# Shaping a nanobody against an oxidoreductase-like domain

The target is an oxidoreductase-like domain-containing protein from Gammaproteobacteria.

Target sequence: MKPVRKSTTAAMSELIEQTRLVIPFDAPVASLCNGPCTGCSKKLLDFLDMELEDWESRLQQGEEPKLGDIQKLAKRCKKIYRVLEGNGLISDHLRSQTASGS

Starting nanobody, numbered sequentially rather than by an antibody scheme: QVQLQESGGGLVQAGGSLRLSCAASGFTSIPPYMGWYRQAPGKEREFVAAITKRGSTNYADSVKGRFTISRDNAKNTVYLQMNSLKPEDTAVYYCAAFDDELYDFTQYWGQGTQVTVSS

The predicted pose of the binder on its target:
Amino acid sequence: MKPVRKSTTAAMSELIEQTRLVIPFDAPVASLCNGPCTGCSKKLLDFLDMELEDWESRLQQGEEPKLGDIQKLAKRCKKIYRVLEGNGLISDHLRSQTASGS
Amino acid sequence: QVQLQESGGGLVQAGGSLRLSCAASGFTSIPPYMGWYRQAPGKEREFVAAITKRGSTNYADSVKGRFTISRDNAKNTVYLQMNSLKPEDTAVYYCAAFDDELYDFTQYWGQGTQVTVSS
């Protein structure tokens, strides 16, 4: 038996949950932003956090996401993840989570 | 050609108000994030306020309750209402936006507008 396809609400909720696990929203400001705003990870984290909070509120109010909404958010998350990974912010975050999650 | 043009800067006495505008042109869609940053002489550029396409806002602690960001999506313009101005608000104010066309998050800056608050 193949698993059933998730609802758009369930899929969006899962995307938000996974994003909050892998993206270091709590990273210290000094580690995120060092100089002019070129490549500044703090702005990308602020933007993504605002986007996730907006969707959480909309889901709580009963809004049903469209498939295009999920695709758009997933692409944003993936691109931001790649920038943070290139800046060395992902490996340490995931290692820290694994060490503390028992 | 993407451009951000600030206006509304000037000289004002402490306790006064100014309203900054930033007109965005050349974007193919409404930017998902627009904001204001400022830089005082000899200091690093710092965040002031941001607003998303849907109207969610974020403010630096130093300006909460005094500054209000808003946007007019029909005019593709963002505003910063600055009340109860203090000498420490003196800086060049820069408009910033992300372009997420093709999800590359290209950042754009305006040329800046001077705000000077005299005591």

However plausible they look, the structures and binding effects described here are computed, not measured.

## CDR2 and the end of CDR3

The first design carries R54G. In the starting binder, our running best for now, Arg54 of CDR2 forms a salt bridge with target Asp54 and rests against target Arg58 despite their like charges. The R54G mutant is predicted to bind far less avidly than the running best. No reliable binding arrangement emerges, plausibly because glycine has no side chain to make the bridge.

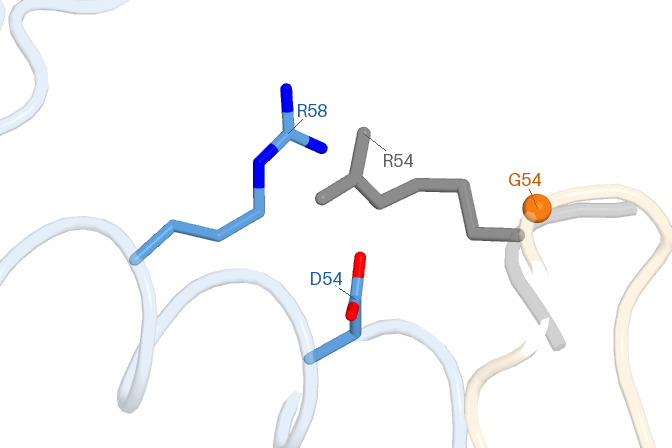
R54G beside target Asp54 and Arg58, with the old side chain in gray, the new residue in orange and target residues in blue. These views use one predicted model apiece and draw its polar contacts as dashes; the text goes by what most predictions agree on, which may be fewer bonds.

Next, Q107E changes the binder's Gln107, a CDR3 residue that hydrogen-bonds to target Lys43. Were the binder to take on Q107E, the expected result would be an improvement in binding. Glu107 lies against target Gly39 and Lys43 and forms a salt bridge with the lysine, so a charged partner probably suits it better than a neutral amide. Elsewhere, binder Tyr33 and Asn58 gain hydrogen bonds to target Asp46, and binder Ala50 meets target Met50. This design becomes the running best.

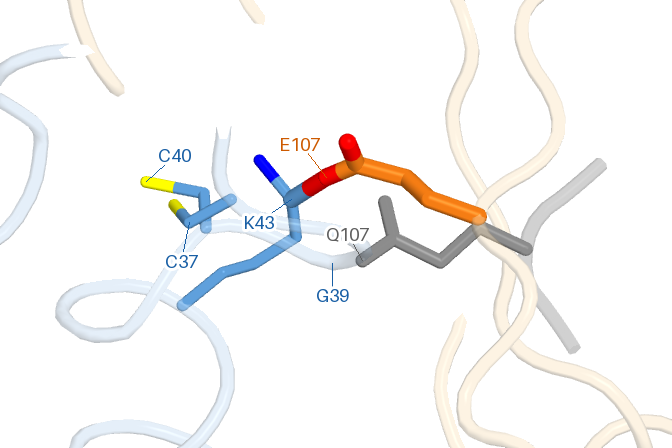
Q107E with target Cys37, Gly39, Cys40 and Lys43.

R54E reverses the charge of the binder arginine that pairs with target Asp54. The short version of the prediction: likely worse binding. Glu54 makes no salt bridge and sits near target Glu51, which suggests that an attraction has been traded for a repulsion.

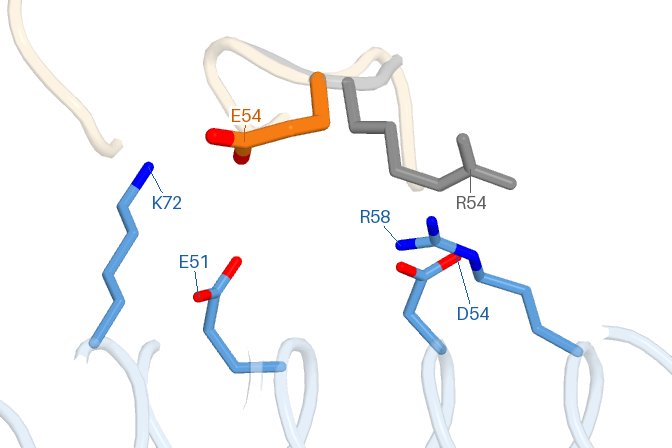
R54E among target Glu51, Asp54, Arg58 and Lys72.

R54G now appears alongside Glu107, again removing the side chain that reaches target Asp54 and Arg58. This mutant is expected to bind less avidly than the running best. Gly54 keeps no lasting contact with the target, consistent with a cost for losing the bridge.

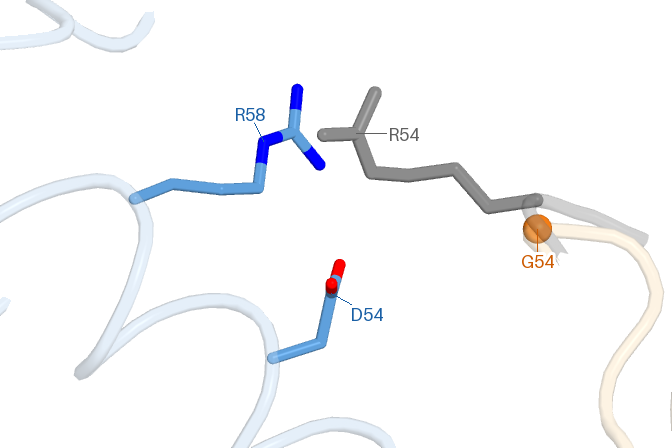
R54G in the Glu107 binder, near target Asp54 and Arg58.

## Around target Lys43, Met50 and Asp54

N58T alters the binder's Asn58 in CDR2, which hydrogen-bonds to target Asp46 and leans on target Met50. With this mutation, the computed result is essentially no change in binding. Thr58 still meets Met50, but neither it nor binder Tyr33 bonds to Asp46, so those hydrogen bonds seem to add little. The running best keeps Asn58.

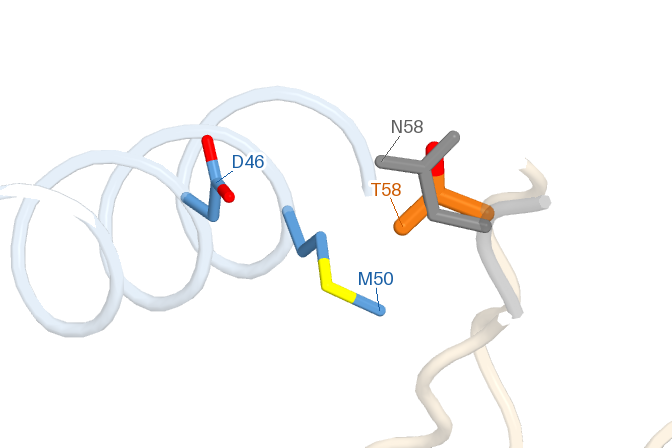
N58T with target Asp46 and Met50.

Y33E replaces the binder's Tyr33 in CDR1, which lies against target Lys43, Phe47 and Met50 and hydrogen-bonds to Asp46. In short, the prediction is much worse binding. The complex cannot be modelled with confidence. A small, charged carboxylate is probably a poor substitute for an aromatic ring on this largely nonpolar patch.

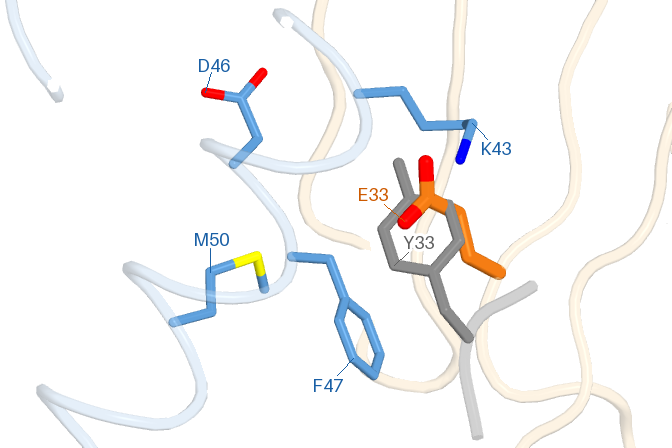
Y33E with target Lys43, Asp46, Phe47 and Met50.

R54V puts a short, branched hydrocarbon where the binder's arginine meets target Asp54 and Arg58. The mutant is predicted to bind far less avidly than the running best. Val54 only grazes Asp54, and binder Ala50 loses contact with target Met50. Valine seems to lack both the reach and the charge this site calls for.

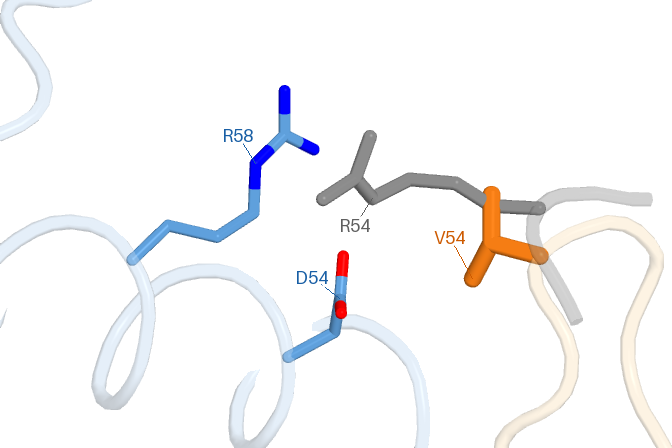
R54V beside target Asp54 and Arg58.

Y33I exchanges the binder tyrosine that touches target Lys43, Asp46, Phe47 and Met50 for an aliphatic residue. Were the binder to adopt it, the predicted result would be a large loss of binding. The nanobody has no dependable placement on the target. Hydrophobicity alone appears insufficient, perhaps because isoleucine cannot cover the surface that a long, flat side chain does.

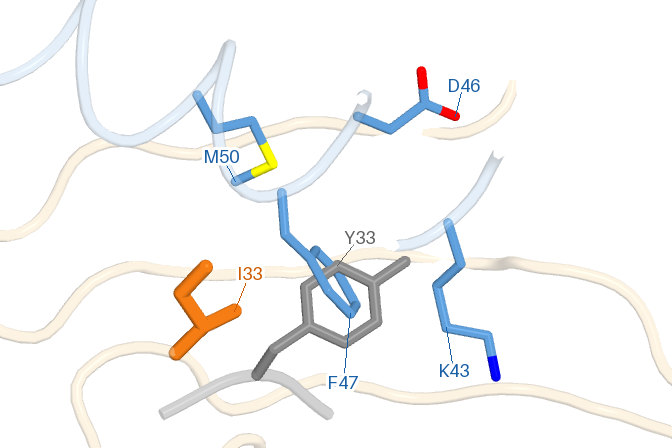
Y33I with target Lys43, Asp46, Phe47 and Met50.

E107I changes the binder glutamate that contacts target Gly39 and pairs with Lys43. The short version: much worse binding is expected. The model settles on no convincing complex. Glutamine and glutamate both offer the lysine a polar partner, and isoleucine's inability to do so is a likely cause.

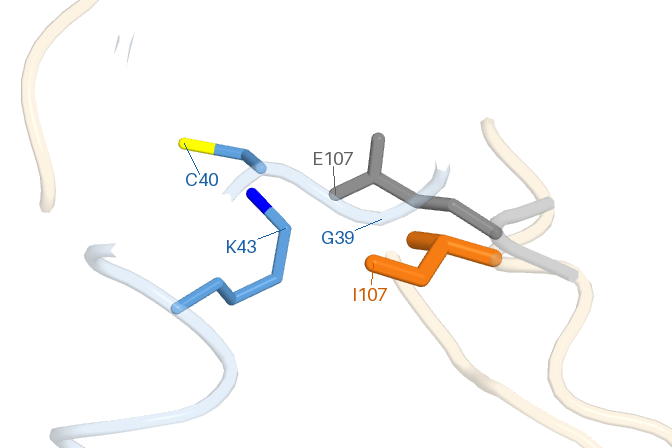
E107I laid onto the earlier design's pose, with target Gly39, Cys40 and Lys43.

## The CDR1 and CDR2 surface

T57H concerns the binder's Thr57 in CDR2, which only brushes target Met50. The mutant is predicted to bind more avidly than the running best. His57 touches Met50 just as lightly, while both hydrogen bonds to target Asp46 disappear, as does the contact between binder Ala50 and Met50. The contacts do not explain the gain. His57 joins Glu107 in the new running best.

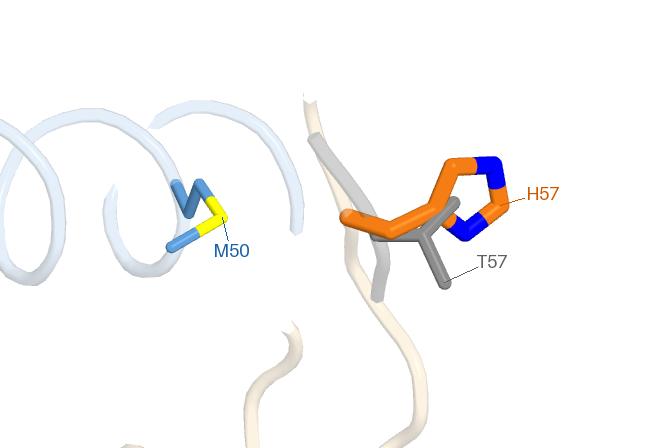
T57H near target Met50.

H57A trims that histidine, with its glancing contact to target Met50, to a methyl group. Were the binder to take on H57A, the expected result would be a loss of binding. Ala57 still skims Met50, but binder Tyr33 no longer rests on that methionine. Position 57 may therefore act indirectly, through how the neighboring surface sits.

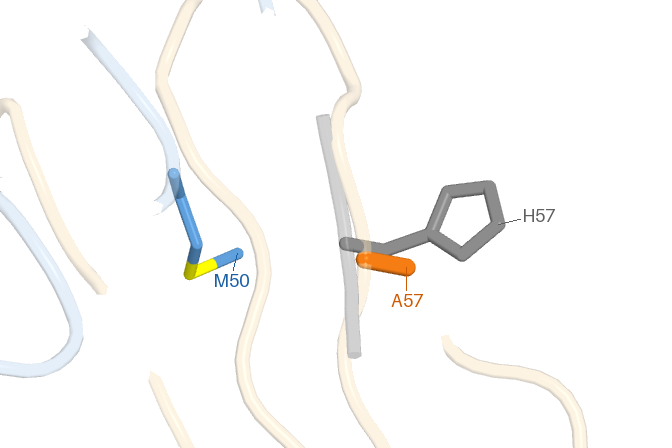
H57A near target Met50.

P32T replaces the binder's Pro32 in CDR1, which sits against target Phe47. The prediction in brief: likely worse binding. Thr32 also touches Phe47, so no lost contact accounts for this. Proline restricts the backbone and may help hold the loop in a useful shape.

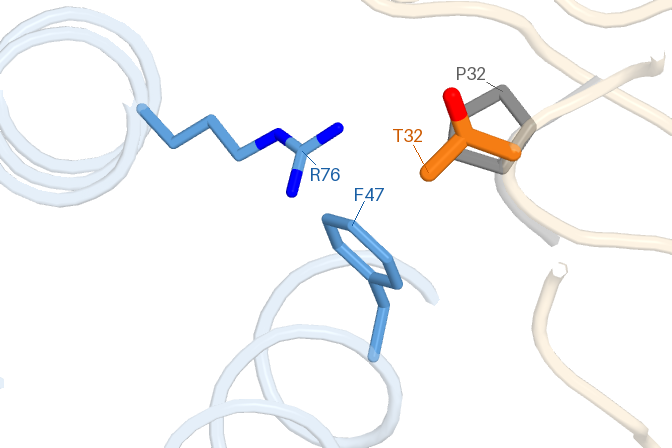
P32T with target Phe47 and Arg76.

Y33K puts a flexible, positive side chain where binder Tyr33 meets target Lys43, Phe47 and Met50. The mutant is expected to bind far less avidly than the running best. Its position on the target is too uncertain to assign contacts. Acidic, aliphatic and basic replacements all fare badly, which points to the loss of the tyrosine ring as their shared problem.

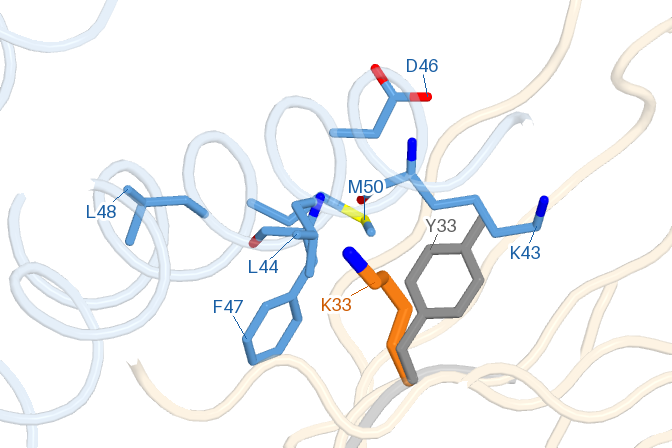
Y33K laid onto the earlier design's pose, with target residues including Lys43, Asp46, Phe47 and Met50.

R54G is now made in the His57 binder, where Arg54 lies against target Asp54 and Arg58 and bridges to the aspartate. The computed result is a large loss of binding. Gly54 scarcely reaches Asp54, and binder Thr52 leaves target Phe47. Binder Tyr103 gains contact with target Lys75 and a backbone hydrogen bond to Lys79, but these apparently cannot make up for the arginine.

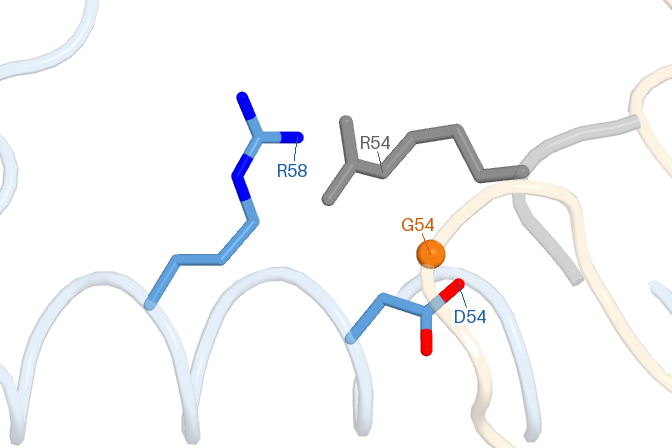
R54G in the His57 binder, near target Asp54 and Arg58.

## Across the three loops

F105Y adds a hydroxyl to the binder's Phe105 in CDR3, which nestles against target Leu44, Lys79 and Ile80. The short version of the prediction: likely no change. Tyr105 keeps Leu44 and Ile80 but loses Lys79, suggesting that either ring can serve this hydrophobic patch. Phe105 stays in the running best.

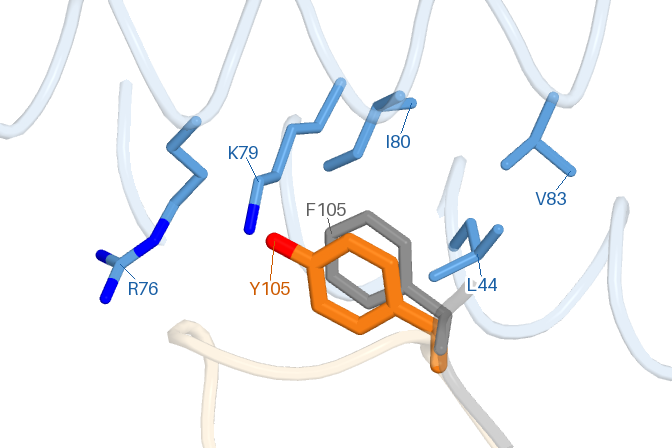
F105Y among target Leu44, Arg76, Lys79, Ile80 and Val83.

I30T changes the binder's Ile30, a CDR1 residue with no persistent target contact. The mutant is predicted to bind more avidly than the running best. Thr30 makes no persistent contact either, but CDR3 changes partners: binder Glu101 takes over from Asp100 in a salt bridge with target Arg76, and lies against both Arg76 and Lys79. An indirect effect on the loops is possible, though the contacts do not show how it would arise. Thr30 is carried forward.

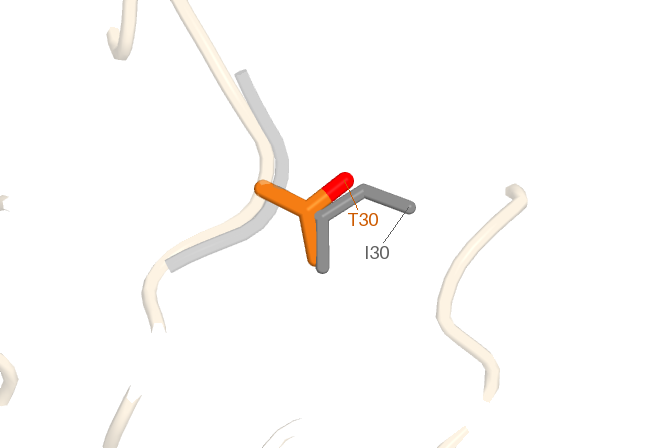
I30T, with no target residue close enough to be drawn.

A96I enlarges the binder's Ala96, which sits at the base of CDR3 and just reaches target Lys43. Were the binder to take on A96I, the modelled result would be a loss of binding. Ile96 presses on Lys43, while binder Tyr33 loses that contact and target Arg76 switches back from binder Glu101 to Asp100. The extra bulk may disturb the fit of its neighbors.

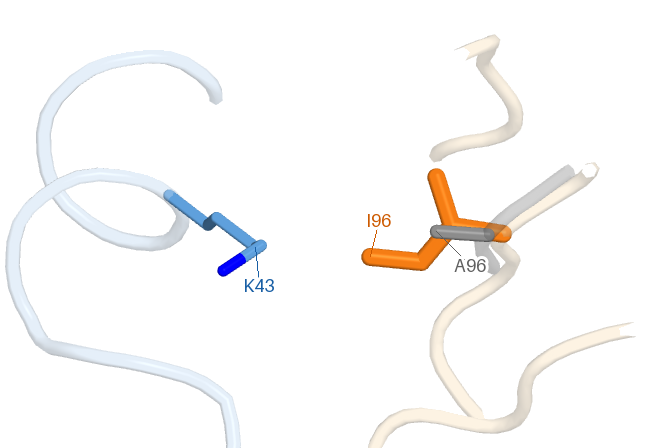
A96I beside target Lys43.

R54S places a small polar residue where binder Arg54 pairs with target Asp54 and touches Arg58. In short, worse binding is predicted. Ser54 makes only faint contact with target Glu51 and Asp54. As with glycine, glutamate and valine, the missing salt bridge is the likely cause, although the contacts do not explain why the penalties differ in size.

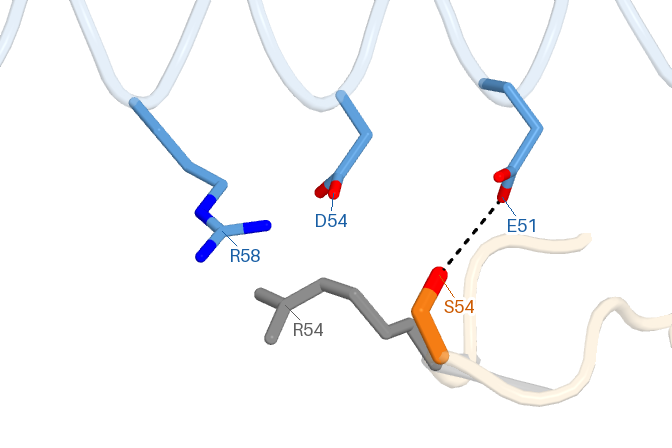
R54S with target Glu51, Asp54 and Arg58.

## What the target wants from a binder

The best design overall combines I30T, T57H and Q107E. It is predicted to bind far better than the starting nanobody, and its interface is modelled with confidence.

Final sequence: QVQLQESGGGLVQAGGSLRLSCAASGFTSTPPYMGWYRQAPGKEREFVAAITKRGSHNYADSVKGRFTISRDNAKNTVYLQMNSLKPEDTAVYYCAAFDDELYDFTEYWGQGTQVTVSS

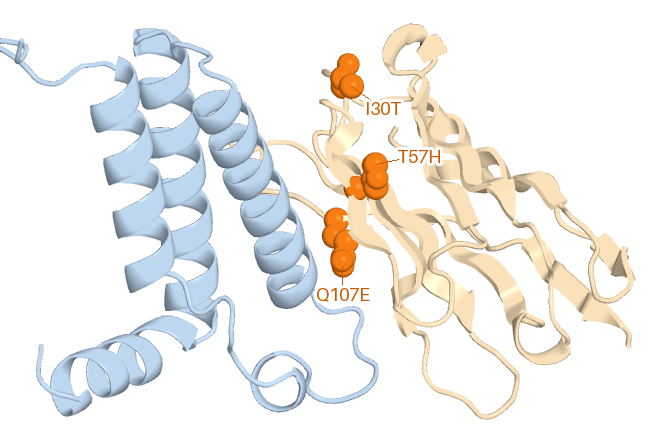
The whole final complex, with the target in pale blue, the binder in pale orange and the side chains that differ from the start as orange spheres.

The predictions favor a nonpolar center flanked by complementary charges. At the center, binder Tyr33 covers target Lys43, Phe47 and Met50, with proline preferred to threonine at position 32. Binder position 105 accepts phenylalanine or tyrosine against target Leu44 and Ile80. Binder Phe98 also lies on this surface, though no mutation tests it.

On the flanks, the predictions favor binder arginine at 54 for target Asp54 and glutamate at 107 for target Lys43. In the final model, binder Glu101 and Asp104 also pair with target Arg76 and Lys79, respectively, but neither is varied. Binder His57 and Thr30 are favored for reasons their own contacts do not reveal.

The predictions argue against charged or aliphatic replacements for binder Tyr33, short or acidic residues at 54, and isoleucine at 96 or 107. Hydrogen bonds to target Asp46 appear dispensable, so the tyrosine ring and the salt bridges from positions 54 and 107 are the features to preserve first.